Side-chain chemistry of an antibody against an HxlR-type helix-turn-helix protein

A leucine at the end of a helix, just before a glycine that begins a loop, marks this site on the HTH hxlR-type domain-containing protein from Actinomycetes. A second helix nearby carries more leucines and two arginines. The binder is an antibody Fv, with VH and VL each numbered sequentially, and residues without a chain label belong to the target. All structures and outcomes here are computed predictions, unverified by measurement.

Target sequence: MAAIALTDLPGRPCPIAAALEVVGERWALLVVREITLGATRFTDIVRGTGAPRDRIAARLKTLEAEGIVMRVPRTPHRDEYALTDAGRALRPVLAALLAWGAQHAVASDEAVPPHDHDRTTEESR

Starting design, the first baseline: VH: QVQLVQSGAEVKKPGSSVKVSCKASGYTFTNSAISWVRQAPGQGLEWMGRIIPIRGITNYAQKFQGRVTITADKSTSTAYMELSSLRSEDTAVYYCARPIEPFYFPGGMDYWGQGTTVTVSS VL: QSVLTQPPSASGTPGQRVTISCSGSSSLGPGNEVNWYQQLPGTAPKLLIYDNNKRPRGVPDRFSGSKSGTSASLAISGLQSEDEADYYCAAVNWSSKSLVFGGGIKLTVL

Backbone model:
Amino acid sequence: MAAIALTDLPGRPCPIAAALEVVGERWALLVVREITLGATRFTDIVRGTGAPRDRIAARLKTLEAEGIVMRVPRTPHRDEYALTDAGRALRPVLAALLAWGAQHAVASDEAVPPHDHDRTTEESR
Amino acid sequence: QVQLVQSGAEVKKPGSSVKVSCKASGYTFTNSAISWVRQAPGQGLEWMGRIIPIRGITNYAQKFQGRVTITADKSTSTAYMELSSLRSEDTAVYYCARPIEPFYFPGGMDYWGQGTTVTVSS
Amino acid sequence: QSVLTQPPSASGTPGQRVTISCSGSSSLGPGNEVNWYQQLPGTAPKLLIYDNNKRPRGVPDRFSGSKSGTSASLAISGLQSEDEADYYCAAVNWSSKSLVFGGGIKLTVL
């Protein structure tokens, strides 16, 4: 992963802003979600995100270049996508987005039951 | 407090089916997968499969493909594992468990049910 | 079929450091992660280590994990009598998209 100098960011120097330079484009975190769910190939990721193929191809290229995603030889004839250590560190971010989205972004008649705060292991992070 | 509470012990005859329940509380049920793991007497742990309740997505271990069905009822926050065509070697303790992080496929299970003993005898 | 191999037993004395190993080429390569469980007799497994080396909250720091190449290790320093248990490694077999447990290792504290 290429480090970003905080002074090179527009506006307030902030690690959140640096993170968004890496994962802030549409589909980027959803690509990470699909790999976390077990998607290993480009076509699986396209299917799971519902995104246009060219957008997913661009996101995977960027995520590879930023050290979030890597290719691994899991079959004799093709590499498959996997998360790096830095990519796996995005799982708590996905968990926070899930909790927020379930509460504030999904229509209540389509949403999961009203959620209590899910204390899923602050000890484990 | 996260809890996974399982149904009680069962005694079954070969050829029948068993359906074990796992009621979740203390978290939003659809935020996390539920896995099923069994342990025969004196043996190690064996993963059977998992479900992601929000989308109903399942994965089964190849050994159990065709015999196991994992389902979830979002309205009662309950997961189910049904194993059919039971044999004596299916005698085991069956556990439900959930991962330490949502969508963590499929490992790092920090909350486990108390276990359900299923005995298959002729 | 992917296999995680553990020795069947290990032993140590109180205060010692013990290392428990786990190996498996298809399940422990790059991009994979290993988890470790402790199981006391008659109880459900307890997660000790996830994502190779992370400890859940409440697990003492005398438990540590590492992964290198196709091998993983759980180290227990300051061994205590209550550490006598079965220990399992676990990893994903990505070709079958399933979780695989090692055969387990019985740790005896002498």

Trial 1 makes the replacement VH Y104S in CDR-H3, where the tyrosine rests against R91. The predicted affinity exceeds that of the baseline, and the serine is carried forward. It only grazes T36 and R91, but the binder shifts: the VH F103 backbone hydrogen-bonds to T36, VL K97 bonds to T40, and VH R55 meets G48. Removing the ring probably lets the loop settle differently.

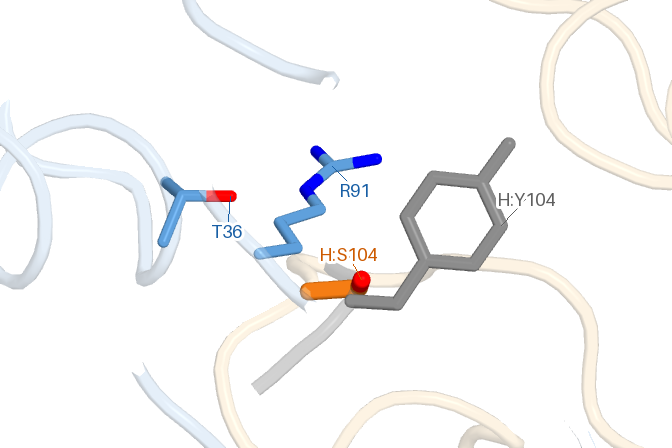
VH Y104S beside T36 and R91, with the old side chain gray, the new one orange and target residues blue. Here and below, any dashes link polar atoms that lie close in one sampled model; the text counts only contacts that most of the models share.

Trial 2 combines VH E101Q, at a salt bridge to R91, with VL N32Y, at a hydrogen bond from CDR-L1 to R74. The variant is predicted to bind far less tightly than the baseline and is dropped. It has no reliable modelled placement. Either arginine may have lost a useful partner.

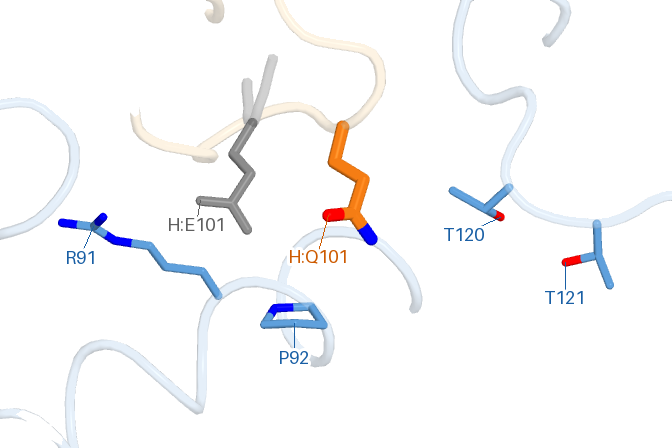
VH E101Q with target residues R91 and P92.

Trial 3 looks at VH F103H/S104T with VL G31R. The phenylalanine lies among R33, L37, L94 and L98, the serine grazes T36 and R91, and the glycine skims a surface including R74 and R88. The predicted call is sharply reduced binding, so the baseline stays. No dependable complex emerges. A polar ring among leucines or an arginine near other arginines could be responsible, but neither is tested alone.

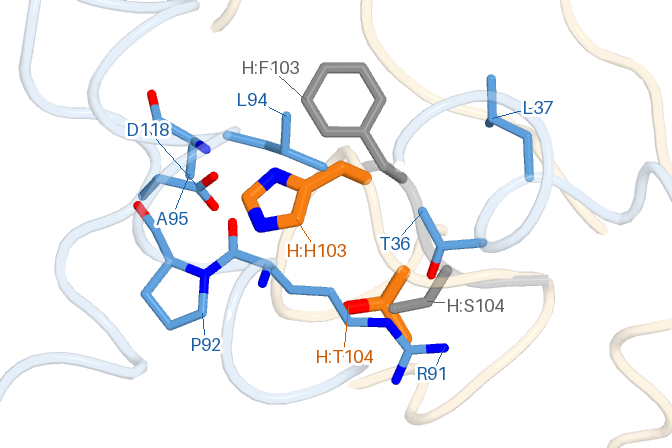
VH F103H/S104T, overlaid on the baseline pose, near T36, L37, R91 and L94.

Trial 4 introduces VH P102Y/F105Y with VL N32Y. The proline touches A95 and L98, the phenylalanine covers L37 and G38 while its backbone bonds to T36, and the asparagine bonds to R74. Together they push predicted binding far downward and are discarded. The new contacts are uncertain. Losing proline may reshape CDR-H3, though the other replacements could contribute.

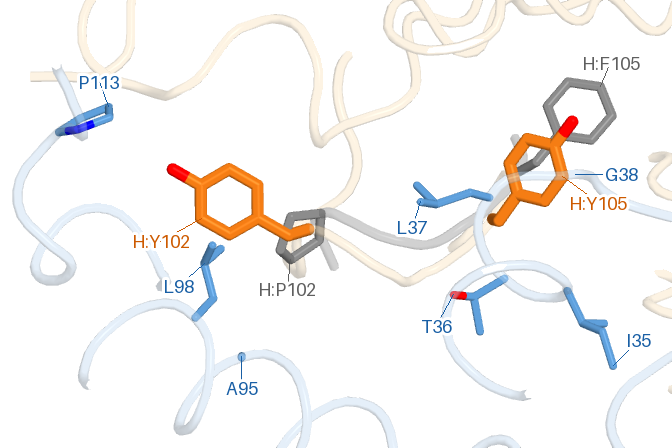
VH P102Y/F105Y near L37, G38, A95 and L98.

Trial 5 tests VH R55L/F103Y. The CDR-H2 arginine bonds to the G48 backbone but sits near the like-charged R33, while the phenylalanine contacts R33, L37, L94 and L98. When the pair is introduced, predicted binding improves, giving a new baseline. In a shifted pose, VH L55 and VH I57 meet L37, VH I54 reaches L98, and VH Y103 touches R33, T36, L37 and L98. VH P102 leaves L98, and VH F105 leaves L37. Trading charge repulsion for nonpolar contact plausibly helps, although the gain belongs to the pair.

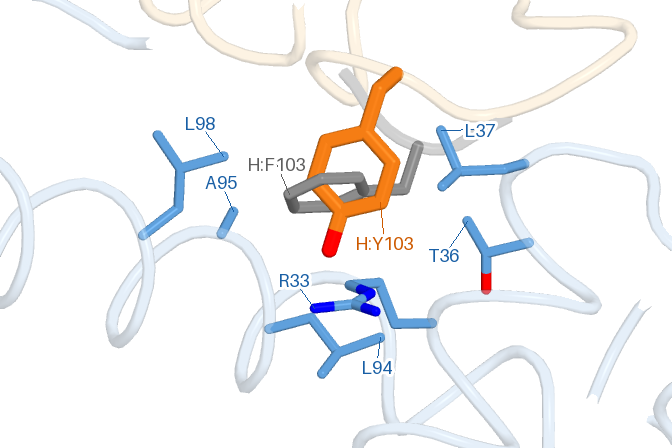
VH F103Y among R33, T36, L37, L94 and L98.

Trial 6 pairs VH S104Y with VL W94I. The serine now rests on R91, and the CDR-L3 tryptophan spans G38, T40 and R74. The computed affinity trails that of the baseline, which is retained. The tyrosine touches T36 and R91, but the isoleucine reaches only G38, and VH R50 loses its bond to the L37 backbone. The smaller isoleucine probably covers too little, and the returning tyrosine may undo the benefit of trial 1.

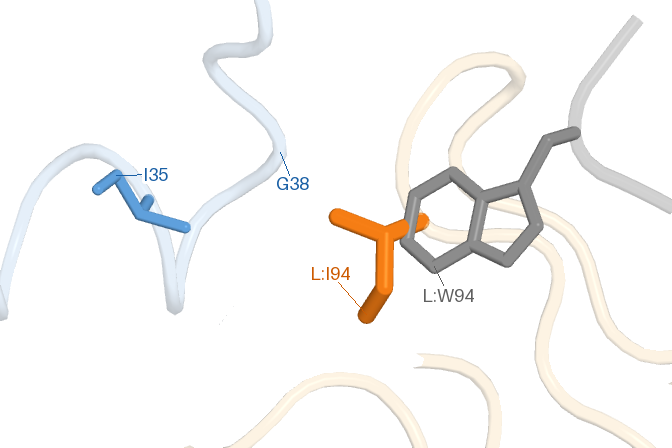
VL W94I near I35 and G38, with the old binder overlaid on the new pose.

Trial 7 makes VL N32Y/N93L. The first asparagine bonds to R74, and the second has no lasting target contact. The modelled complex holds together far less tightly, so neither replacement is kept. Neither new side chain engages the target steadily. VL W94 trades G38 for V72 and A82, and the VH R50 bond disappears again. VL N32Y is common to three large losses, which suggests that the small polar residue suits R74, though no trial isolates it.

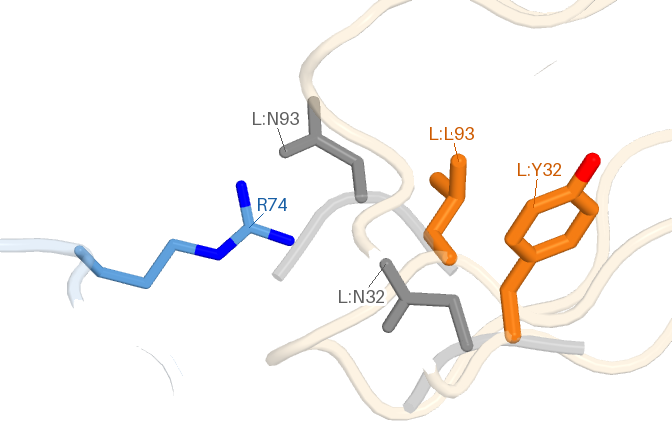
VL N32Y/N93L with target residue R74.

Trial 8 examines VH Y103K alone, replacing the ring that touches R33, T36, L37 and L98. The prediction is much weaker binding, and the tyrosine stays. The variant cannot be placed with confidence. Lysine likely fits poorly because it gives up a broad ring and brings positive charge among leucines and near R33.

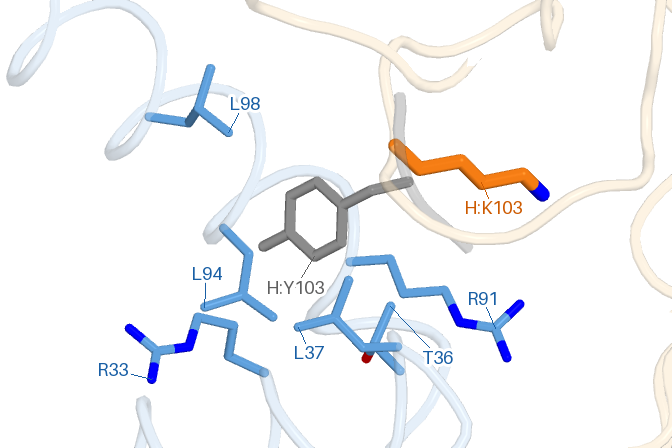
VH Y103K, overlaid on the baseline pose, near R33, L37, L94 and L98.

Trial 9 combines VH Y103F/F105Y with VL S96E. The tyrosine contacts R33, T36, L37 and L98, the phenylalanine touches G38 and bonds through its backbone to T36, and the serine has no steady partner. These replacements move predicted binding upward and enter the baseline. VH F103 exchanges R33 for L94, VH Y105 adds L37, and VL E96 makes no lasting contact. Fuller packing against the leucines may explain the gain, but the separate contributions are unknown.

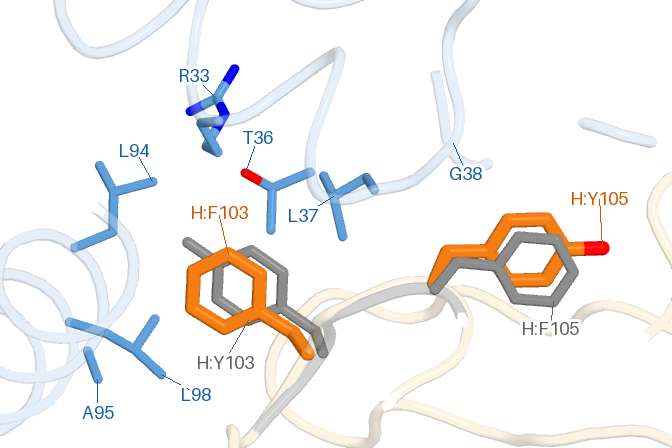
VH Y103F/F105Y beside T36, L37, G38, L94 and L98.

Trial 10 tests VH G56K/S104K with VL E33Q. The glycine brushes V112, the serine touches R91, and the glutamate forms a salt bridge with R91. With these introduced, predicted binding declines steeply, and the baseline stands. No trustworthy pose results. All three make the binder more positive, which probably suits this arginine-rich surface poorly.

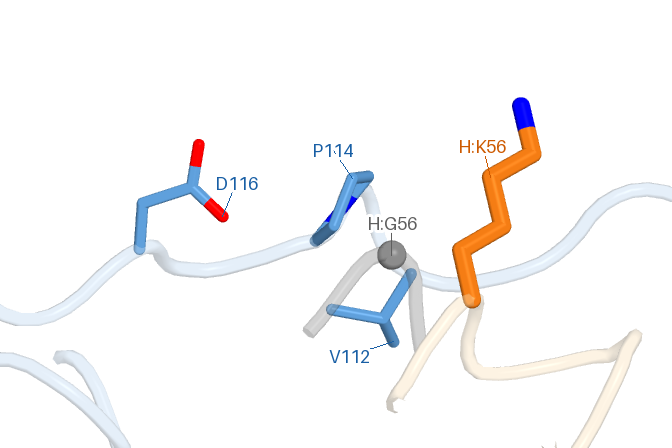
VH G56K near V112, P114 and D116.

Trial 11 makes VH F103Y/Y105F with VL E33Y. The two rings together cover T36, L37, G38, L94 and L98, and the glutamate pairs with R91. The expected affinity falls short of the baseline's, so the variant is set aside. VH Y103 adds A95, while VH F105 loses L37. VL Y33 bonds to D85 and touches R88, but the salt bridge is gone and VL K54 lies near R91. The new hydrogen bonds may not repay the poorer charge pairing.

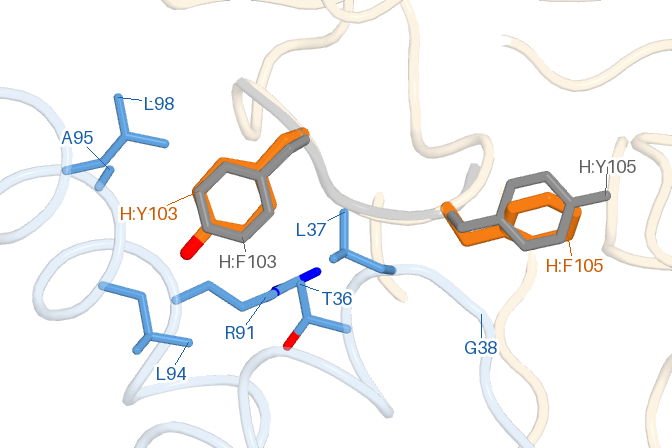
VH F103Y/Y105F near T36, L37, G38, A95 and L98.

Trial 12 introduces VH G56D/Y105F, where the glycine brushes V112 and the tyrosine covers L37 and G38. The variant is predicted to bind about as tightly as the baseline, which remains. The aspartate finds no steady partner. The phenylalanine keeps G38 and the T36 backbone bond but loses L37, while the VL G31 backbone gains a bond to R74. The tyrosine hydroxyl seems to matter little, unless the changes offset each other.

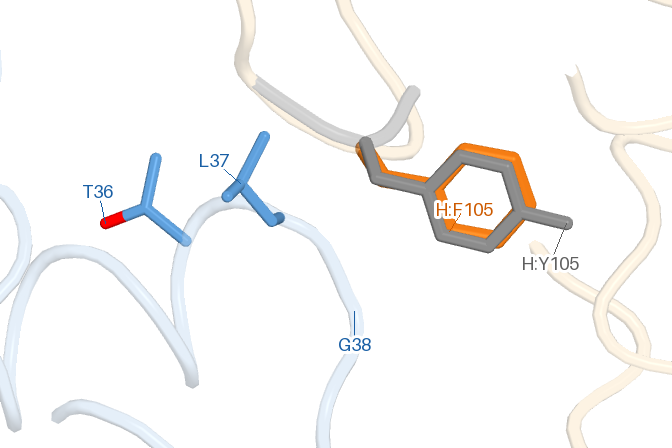
VH Y105F beside T36, L37 and G38.

Trial 13 looks at VH G56A/S104D, changing the glycine near V112 and the serine against R91. The predicted call is essentially unchanged binding, and the pair is not adopted. The alanine skims V112 through H115. The aspartate forms a salt bridge with R91, but VH E101 and VL E33 lose theirs, the latter turning to R88. An extra acid appears merely to redistribute the charge pairs.

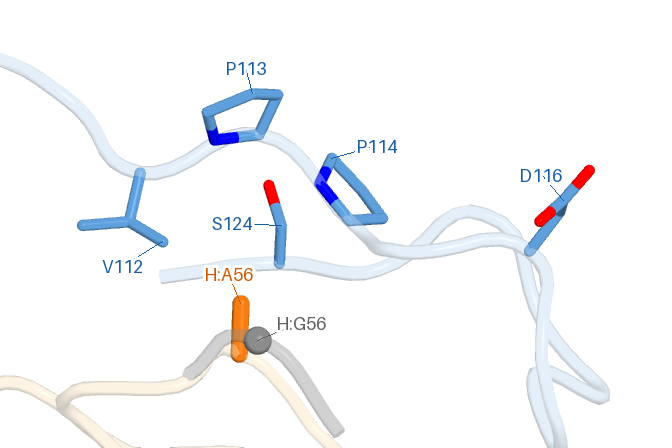
VH G56A near V112, P113 and P114.

Trial 14 makes VH F103K, at the ring lying against T36, L37, L94 and L98. This drives predicted binding far downward, and the phenylalanine stays. No reliable arrangement is found. As in trial 8, the likely cause is a charged, flexible chain in a largely nonpolar patch.

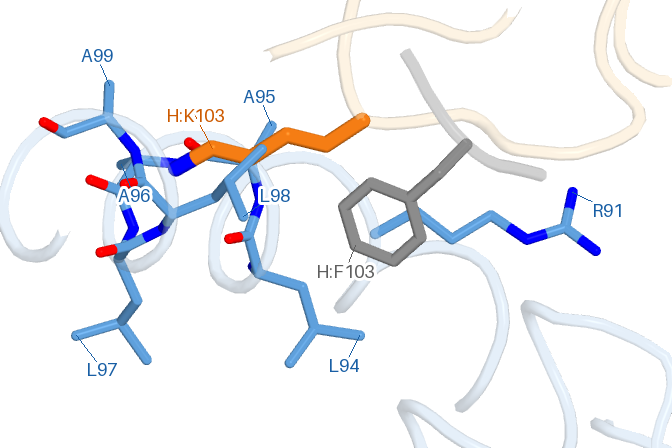
VH F103K, overlaid on the baseline pose, near R91, L94, A95 and L98.

The best design overall comes from trial 9. It differs from the start by VH R55L/Y104S/F105Y and VL S96E, has a confidently modelled interface, and is predicted to bind far better.

Final design: VH: QVQLVQSGAEVKKPGSSVKVSCKASGYTFTNSAISWVRQAPGQGLEWMGRIIPILGITNYAQKFQGRVTITADKSTSTAYMELSSLRSEDTAVYYCARPIEPFSYPGGMDYWGQGTTVTVSS VL: QSVLTQPPSASGTPGQRVTISCSGSSSLGPGNEVNWYQQLPGTAPKLLIYDNNKRPRGVPDRFSGSKSGTSASLAISGLQSEDEADYYCAAVNWSEKSLVFGGGIKLTVL

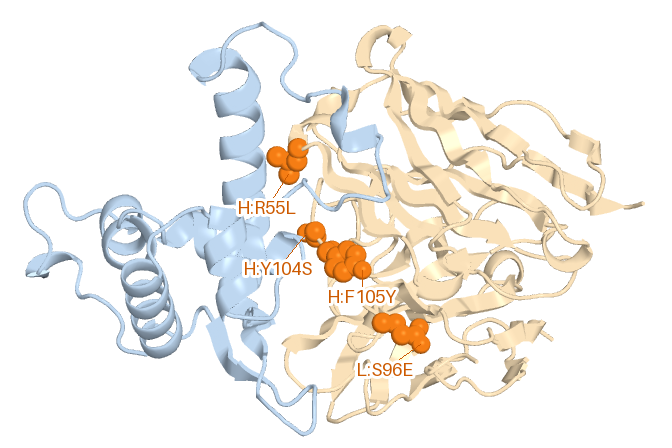
The final complex, with the target pale blue, the binder pale orange and side chains that differ from the start as orange spheres.

Against this target, the predictions favor a nonpolar center with acidic and polar residues beside it. VH 103 wants phenylalanine or tyrosine against L37 and L98, and VH 105 accepts either ring over G38, with its backbone bonded to T36. VH I54, VH L55 and VH I57 extend the nonpolar contact, VH P102 rests on A95, and VH R50 bonds to the L37 backbone. VH 104 does better small. VH E101, VL E33 and VL D51 pair with R91 and R88, while VL N32 and the broad ring of VL W94 engage R74.

The clearest things to avoid are lysine at VH 103 and tyrosine at VH 104, each isolated by a single replacement. On the weaker evidence of combined replacements, the predictions also disfavor removing the acids near R91, adding positive charge near the target's arginines, putting tyrosine at VL 32 or VH 102, and shrinking VL W94.